# Interface variants of a minibinder against a Sulfolobaceae putative transcriptional regulator

The binder covers a largely helical surface of its target, a putative transcriptional regulator from Sulfolobaceae. The site comprises the hydrophobic face of the C-terminal helix, a stretch near the N-terminus and a charged rim. The 82-residue minibinder meets it with its second and third helices.

Target sequence: MEDIVRLNEIDQDVLLALLNKDKLGIRELEEEIKKVSKQRSPNAISKSVDKLLKIGLVNEEKEEKPPRGKRLIYLTDKGKEVARHLKSIYDLIGKSE

Starting binder sequence: SLPNEMGRLMEKKARQLRGANGSKAKLTRIIREAVADAMAMAADSKASEKEQQQAISNFLGGLYNATKAFFEEAKLRRKLAQ

Backbone model:
């Protein structure tokens, strides 16, 4: 129970990636996270996305391309607020004098 | 209550930030843990979703201010040591 509701490092990486680029699929998330953190497996990212969906920090929509669409993940308003705060704090740490 | 619990968590994390003593790795770890703890605390509470969102927002704002105060203190210490 406690582990399901906690934001681990992967969860935070996903939120920050979605703040940078809106509406990403799992493979795109993998690429974005690798650029700024480290390589995360698609399975680990998918688990994180499912968790973030459950707690209301992200939503998904289906890509509108025939014959089939894929899941596109994006931040909810609550998710944007959390991600913006995270980014502000990490930017502050990175710019320390 | 949730605001009171968040206040106690903030006090704990502010002490940890002061103990980081200029280590960016420690600061980053403390911040990541603080966010995780705040989210878990809100999720475990009986507060409404709106109350949870407000408590998290207030906590994160306070965490930013505590981090900023840490760097202001460090800057002053370097100036006094010159």

All structures are predicted, and effects on binding are computed from them rather than measured. Each step replaces binder residues in the baseline, the best design up to that point.

## Contacts along the target's C-terminal helix

The Ile31→Val variant shows better predicted binding and becomes the baseline. In helix 2, isoleucine lies against target Ile89 and Tyr90, whereas valine keeps only Ile89. Binder Lys68 gains contact with target Leu92, and binder Arg32 loses its salt bridge to target Glu9. The smaller side chain may let the helices settle more comfortably.

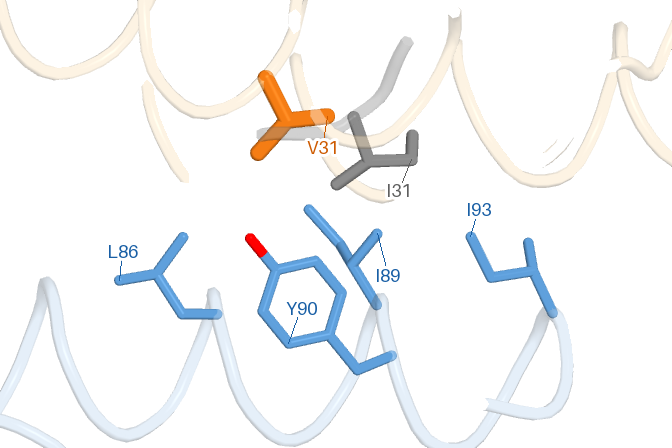
Ile31→Val near target Ile89 and Tyr90, with the old side chain gray, the new one orange and target residues blue. The close-ups each come from a single predicted structure, whose polar contacts are dashed; the text follows the consensus of the predictions, so the two can differ.

For Arg32→Asn with Phe71→Ile, computed binding strength grows, and both are kept. Arginine touches target Gln12 and hydrogen-bonds to the Leu7 backbone; asparagine rests on target Glu9 and bonds to Gln12 through its own backbone. In helix 3, position 71 trades target Ile93 for Leu92 and Ser96. Neither replacement can be credited alone.

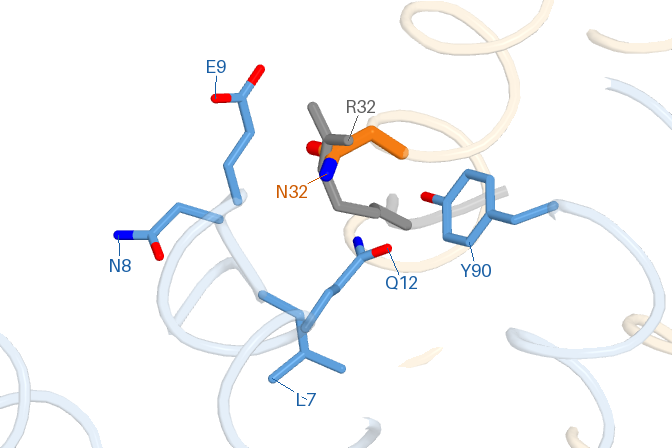
Arg32→Asn beside target Leu7, Glu9 and Gln12.

## The two ends of the site

All told, the variant with Glu49→Arg and Ile56→Thr is predicted to bind more weakly, and it is dropped. Glu49 in helix 3 forms a salt bridge with target Lys78, while arginine turns to target Gly56 and Asn59. Thr56 adds only a glancing contact with target Val82. Losing the charge pair plausibly outweighs the new hydrogen bonds.

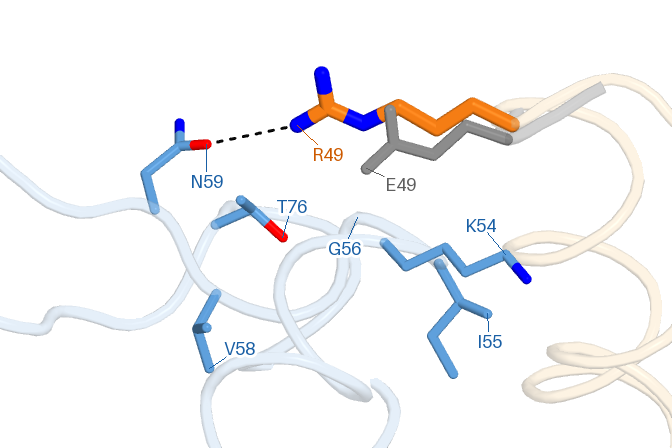
Glu49→Arg near target Gly56 and Asn59, with the old binder laid onto the new pose.

Pairing Lys24→Met with Gln53→Met leaves modelled binding about unchanged, so the baseline stands. Lys24 hydrogen-bonds to the backbone of target Gly94 and Ser96, whereas methionine only brushes that region. Met53 stays against target Lys78 but lacks glutamine's bond to target Glu81. These polar contacts appear dispensable here.

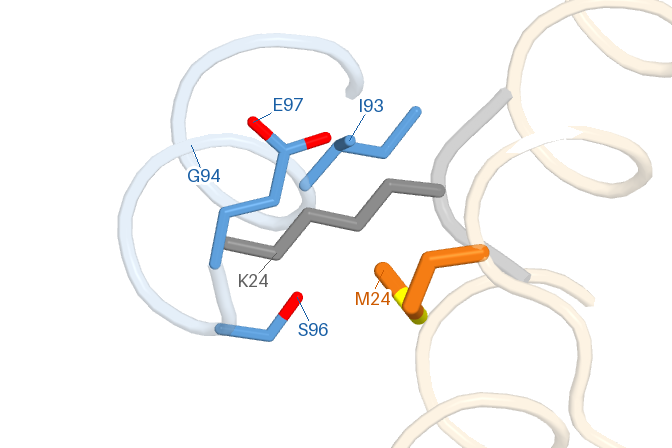
Lys24→Met beside target Ile93, Gly94, Ser96 and Glu97.

## The face of binder helix 3 and its surroundings

With Lys24→His and Tyr64→Met, predicted binding strength shrinks, and neither is kept. Histidine still hydrogen-bonds to the end of the target helix, now at Ile93 and Ser96. Tyr64 spans target Ser88, Ile89 and Leu92, but methionine misses Leu92, suggesting that the broad ring covers this surface better.

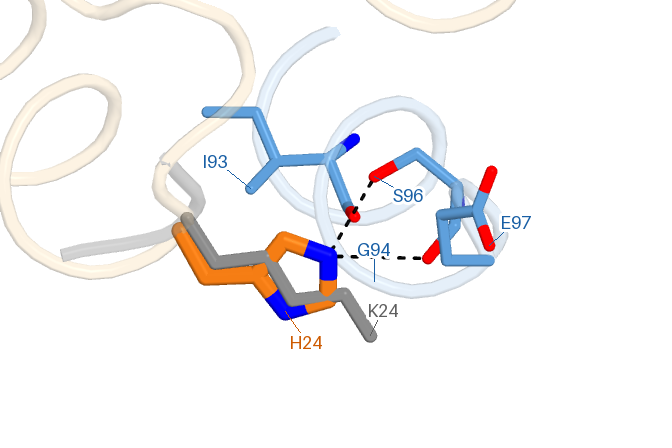
Lys24→His beside target Ile93 and Ser96.

The variant carrying Glu33→Gln and Tyr64→Ile is expected to bind more weakly and is set aside. Gln33 grazes target Arg6, where glutamate has no steady partner. Ile64 gains target His85 but loses Leu92, and binder Val35 parts from target Leu86. Both replacements of Tyr64 thus give up Leu92, a possible common cause, although neither is tested alone.

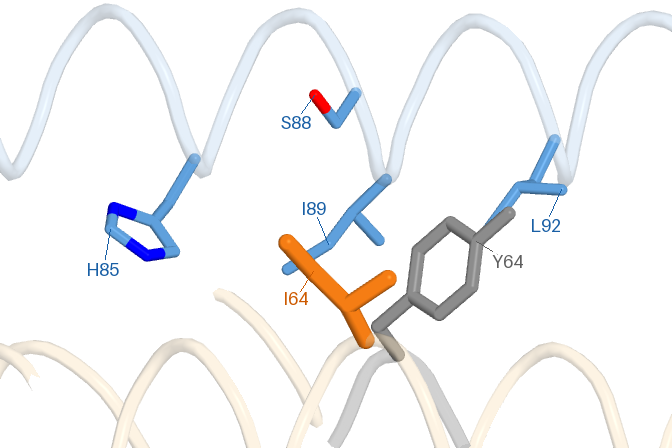
Tyr64→Ile against target His85, Ser88, Ile89 and Leu92.

The Leu60→Lys and Lys75→Glu variant shows far poorer predicted binding and is discarded. In the baseline, Leu60 sits against target Val82 and His85, while Lys75 scarcely reaches target Glu97. The variant cannot be placed reliably, so its contacts are unknown. Burying a charge at position 60 is the likelier problem.

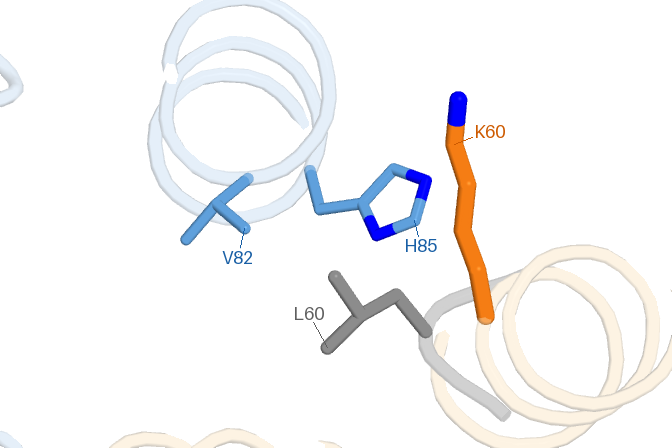
Leu60→Lys near target Val82 and His85.

## Around target Leu7, Val82 and Lys78

For Met39→Phe with Gln53→Asp, computed binding strength grows greatly, giving a new baseline. Methionine in helix 2 touches only target Leu7, whereas phenylalanine reaches Leu7, Leu57 and Val82. Position 53 exchanges a hydrogen bond to target Glu81 for a salt bridge with target Lys78, and binder Asn32 gains bonds to target Gln12 and Tyr90. A better-filled hydrophobic pocket and the charge pair may both contribute.

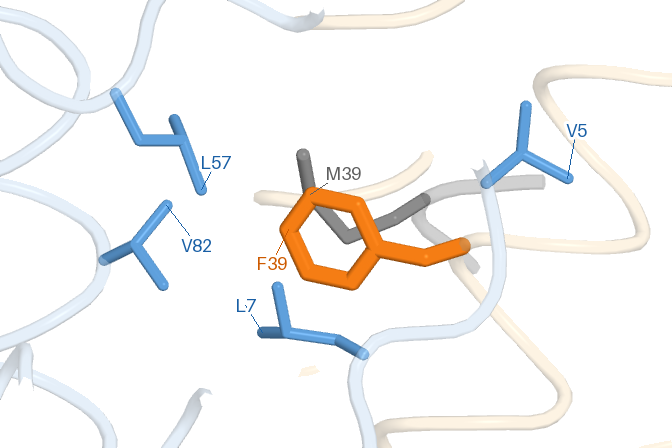
Met39→Phe among target Val5, Leu7, Leu57 and Val82.

Taken together, Asn32→His and Ala36→Trp give weaker modelled binding and are not retained. Histidine bonds to target Tyr90 but loses asparagine's hydrogen bonds to Gln12. Tryptophan keeps alanine's contact with target Arg6 and adds Asn8, while binder Asp37 loses its salt bridge to Arg6. The added bulk may disturb this polar network.

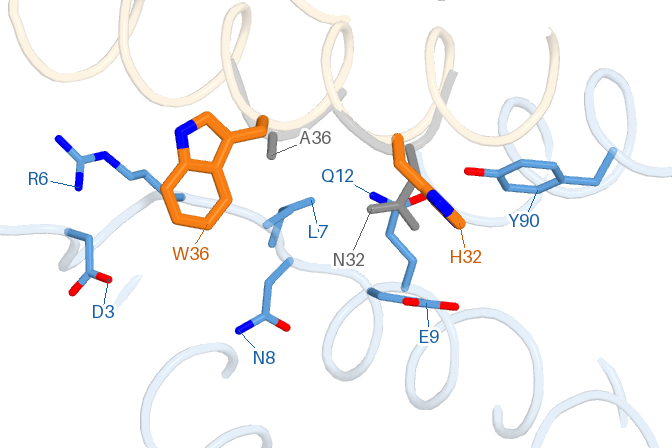
Asn32→His and Ala36→Trp near target Arg6, Asn8, Gln12 and Tyr90.

The Asp53→Glu and Leu63→Trp variant shows much poorer computed binding and is rejected. Baseline Asp53 pairs with target Lys78, and Leu63 rests on target Ile89; no dependable arrangement emerges for the variant. Because glutamate preserves the charge, crowding by tryptophan is the more plausible cause.

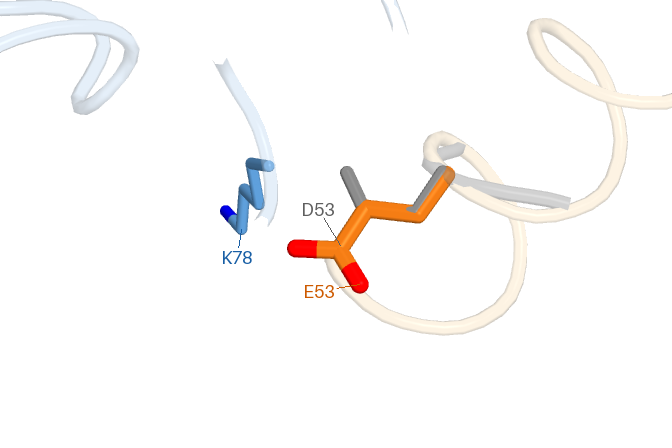
Asp53→Glu beside target Lys78, with the variant laid onto the earlier design's pose.

With Ala36→Phe and Asp53→Gln, expected binding strength falls, and the baseline holds. Phenylalanine extends from target Arg6 to Leu7 and Asn8, but the backbone of binder Asn32 loses its bonds to target Gln12 and Tyr90. Gln53 touches target Lys78 without the salt bridge. Either loss could account for the decline.

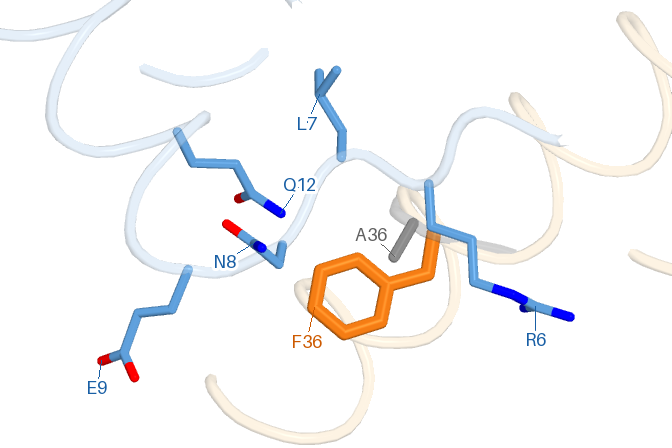
Ala36→Phe beside target Arg6, Leu7 and Asn8.

## The target's N-terminus and charged rim

Overall, the variant with Ala40→Glu and Asp44→Lys is predicted to bind more strongly, and both replacements carry forward. Alanine in helix 2 hardly meets target Val5 and Arg6. Glutamate lies against both, with a salt bridge to Arg6 and a backbone-to-backbone hydrogen bond to Val5, though it also approaches the like-charged target Glu2. Lys44 just reaches Glu2, unlike aspartate, and may offset that repulsion.

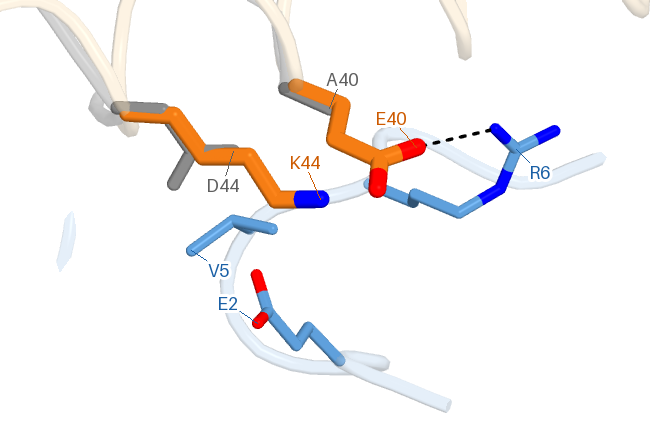
Ala40→Glu and Asp44→Lys near target Glu2, Val5 and Arg6.

The Lys44→Tyr and Ser57→Arg variant shows essentially unchanged predicted binding and is not adopted. Position 44 shifts from target Glu2 to Val5, and arginine turns serine's hydrogen bond with target Glu81 into a salt bridge. Binder Glu40 loses its backbone bond to target Val5, so gains and losses may cancel.

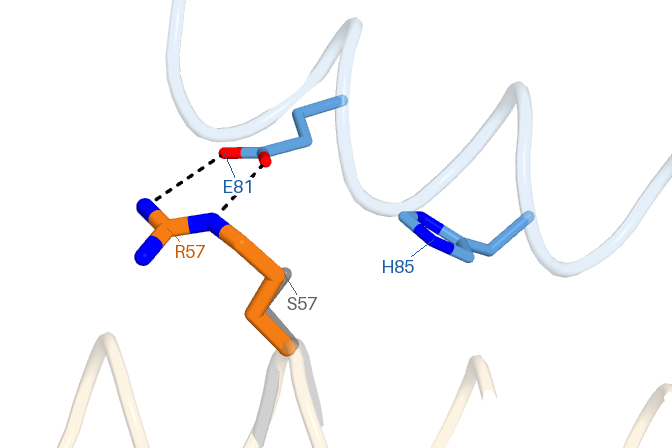
Ser57→Arg beside target Glu81 and His85.

## The target's C-terminal tip and hydrophobic face

For Lys24→Gln with Lys68→Met, computed binding strength persists at about the same level, and the baseline stays. Lys24 touches target Ile93, Gly94 and Glu97; glutamine keeps only Ile93 but bonds to its backbone. Methionine, like Lys68, rests on target Leu92, a contact that probably needs only an aliphatic chain.

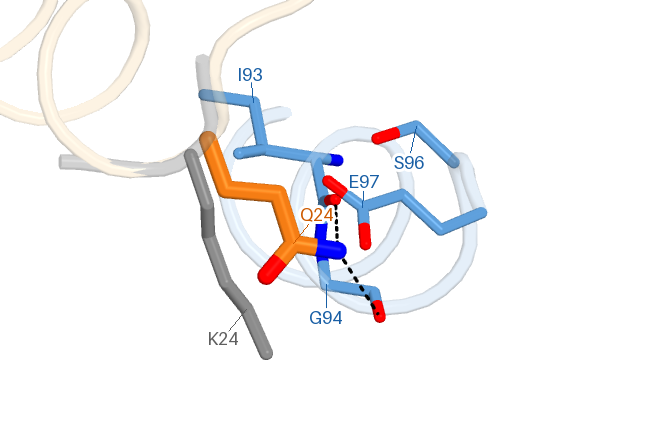
Lys24→Gln near target Ile93, Gly94 and Glu97.

The variant combining Lys24→Leu and Phe39→Lys is modelled to bind far more weakly and is dropped. Its position on the target is too uncertain to assign contacts. Since position 24 tolerates methionine and glutamine, the probable cause is the exchange of a ring for a charge among target Leu7, Leu57 and Val82.

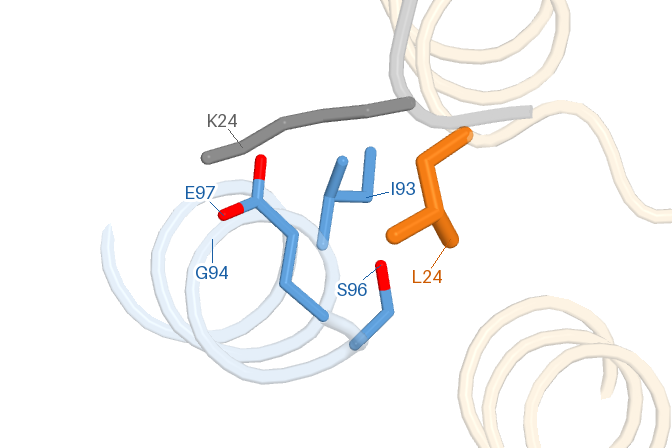
Lys24→Leu near target Ile93 and Glu97, with the variant laid onto the earlier design's pose.

The Lys24→Gln and Thr28→Met variant shows about the same predicted binding, and neither replacement is kept. Glutamine gives up target Gly94 and Glu97 but hydrogen-bonds to Ser96 and the Ile93 backbone. Methionine lies against target Tyr90 and Ile93, which threonine only skims, while binder Val31 loses its contact with Tyr90.

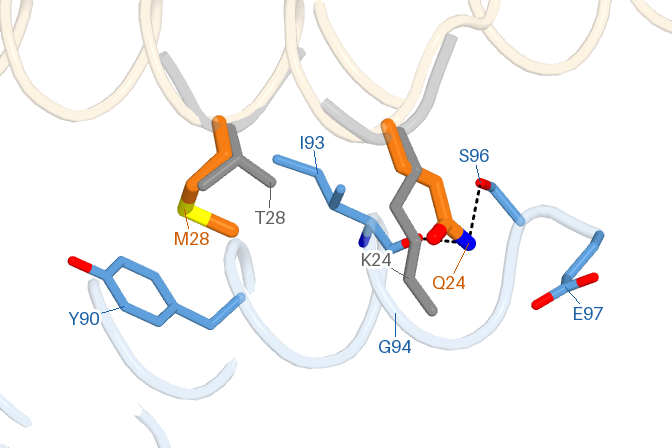
Lys24→Gln and Thr28→Met beside target Tyr90, Ile93 and Ser96.

For Thr28→Met alone, expected binding strength holds roughly steady, and the baseline is retained. Methionine again makes firmer contact with target Tyr90 and Ile93 as binder Val31 loses Tyr90. It appears to redistribute packing without adding to it.

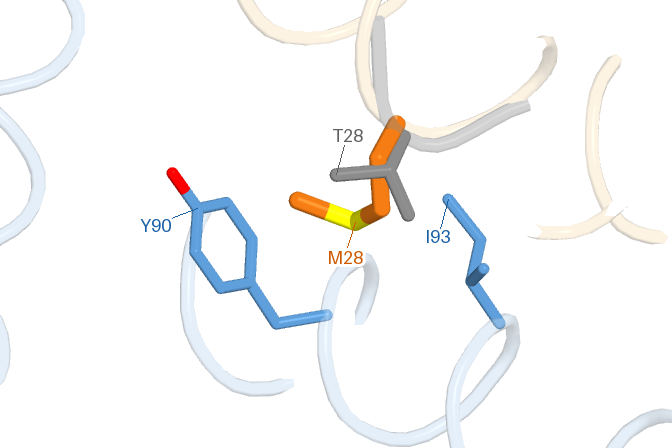
Thr28→Met against target Tyr90 and Ile93.

## The whole interface

The best design carries Ile31→Val, Arg32→Asn, Met39→Phe, Ala40→Glu, Asp44→Lys, Gln53→Asp and Phe71→Ile. Its interface is confidently modelled, and its predicted binding is far better than that of the start.

Final binder sequence: SLPNEMGRLMEKKARQLRGANGSKAKLTRIVNEAVADAFEMAAKSKASEKEQDQAISNFLGGLYNATKAFIEEAKLRRKLAQ

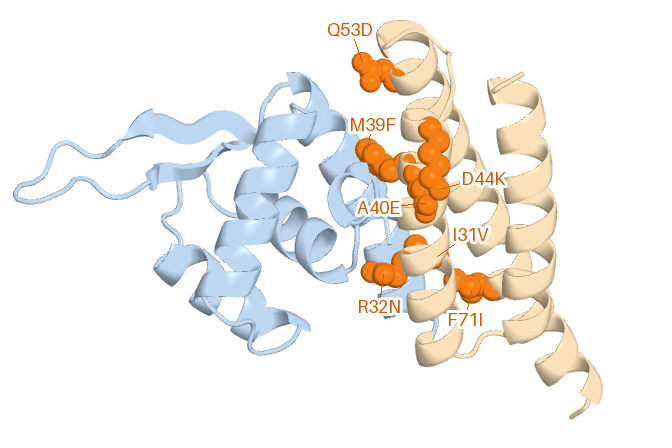
The final complex, with the target pale blue, the binder pale orange and side chains that differ from the start as orange spheres.

The predictions favor a closely fitted hydrophobic center, although paired replacements leave most individual roles inferred. Binder position 39 suits an aromatic ring among target Leu7, Leu57 and Val82. Moderately sized aliphatic residues at binder positions 31, 60, 63 and 71, with tyrosine at 64, cover the target's C-terminal helix. Around them, the models prefer acidic residues at 49 and 53 facing target Lys78, glutamate at 40 facing target Arg6, and asparagine at 32 near target Gln12 and Tyr90.

Binder positions 24, 28, 44, 57 and 68 accept some variation with little computed benefit. The predictions argue against bulky aromatics at 36, removing the ring at 64 and losing the acids near target Lys78, and most strongly against lysine at 39 or 60 and tryptophan at 63.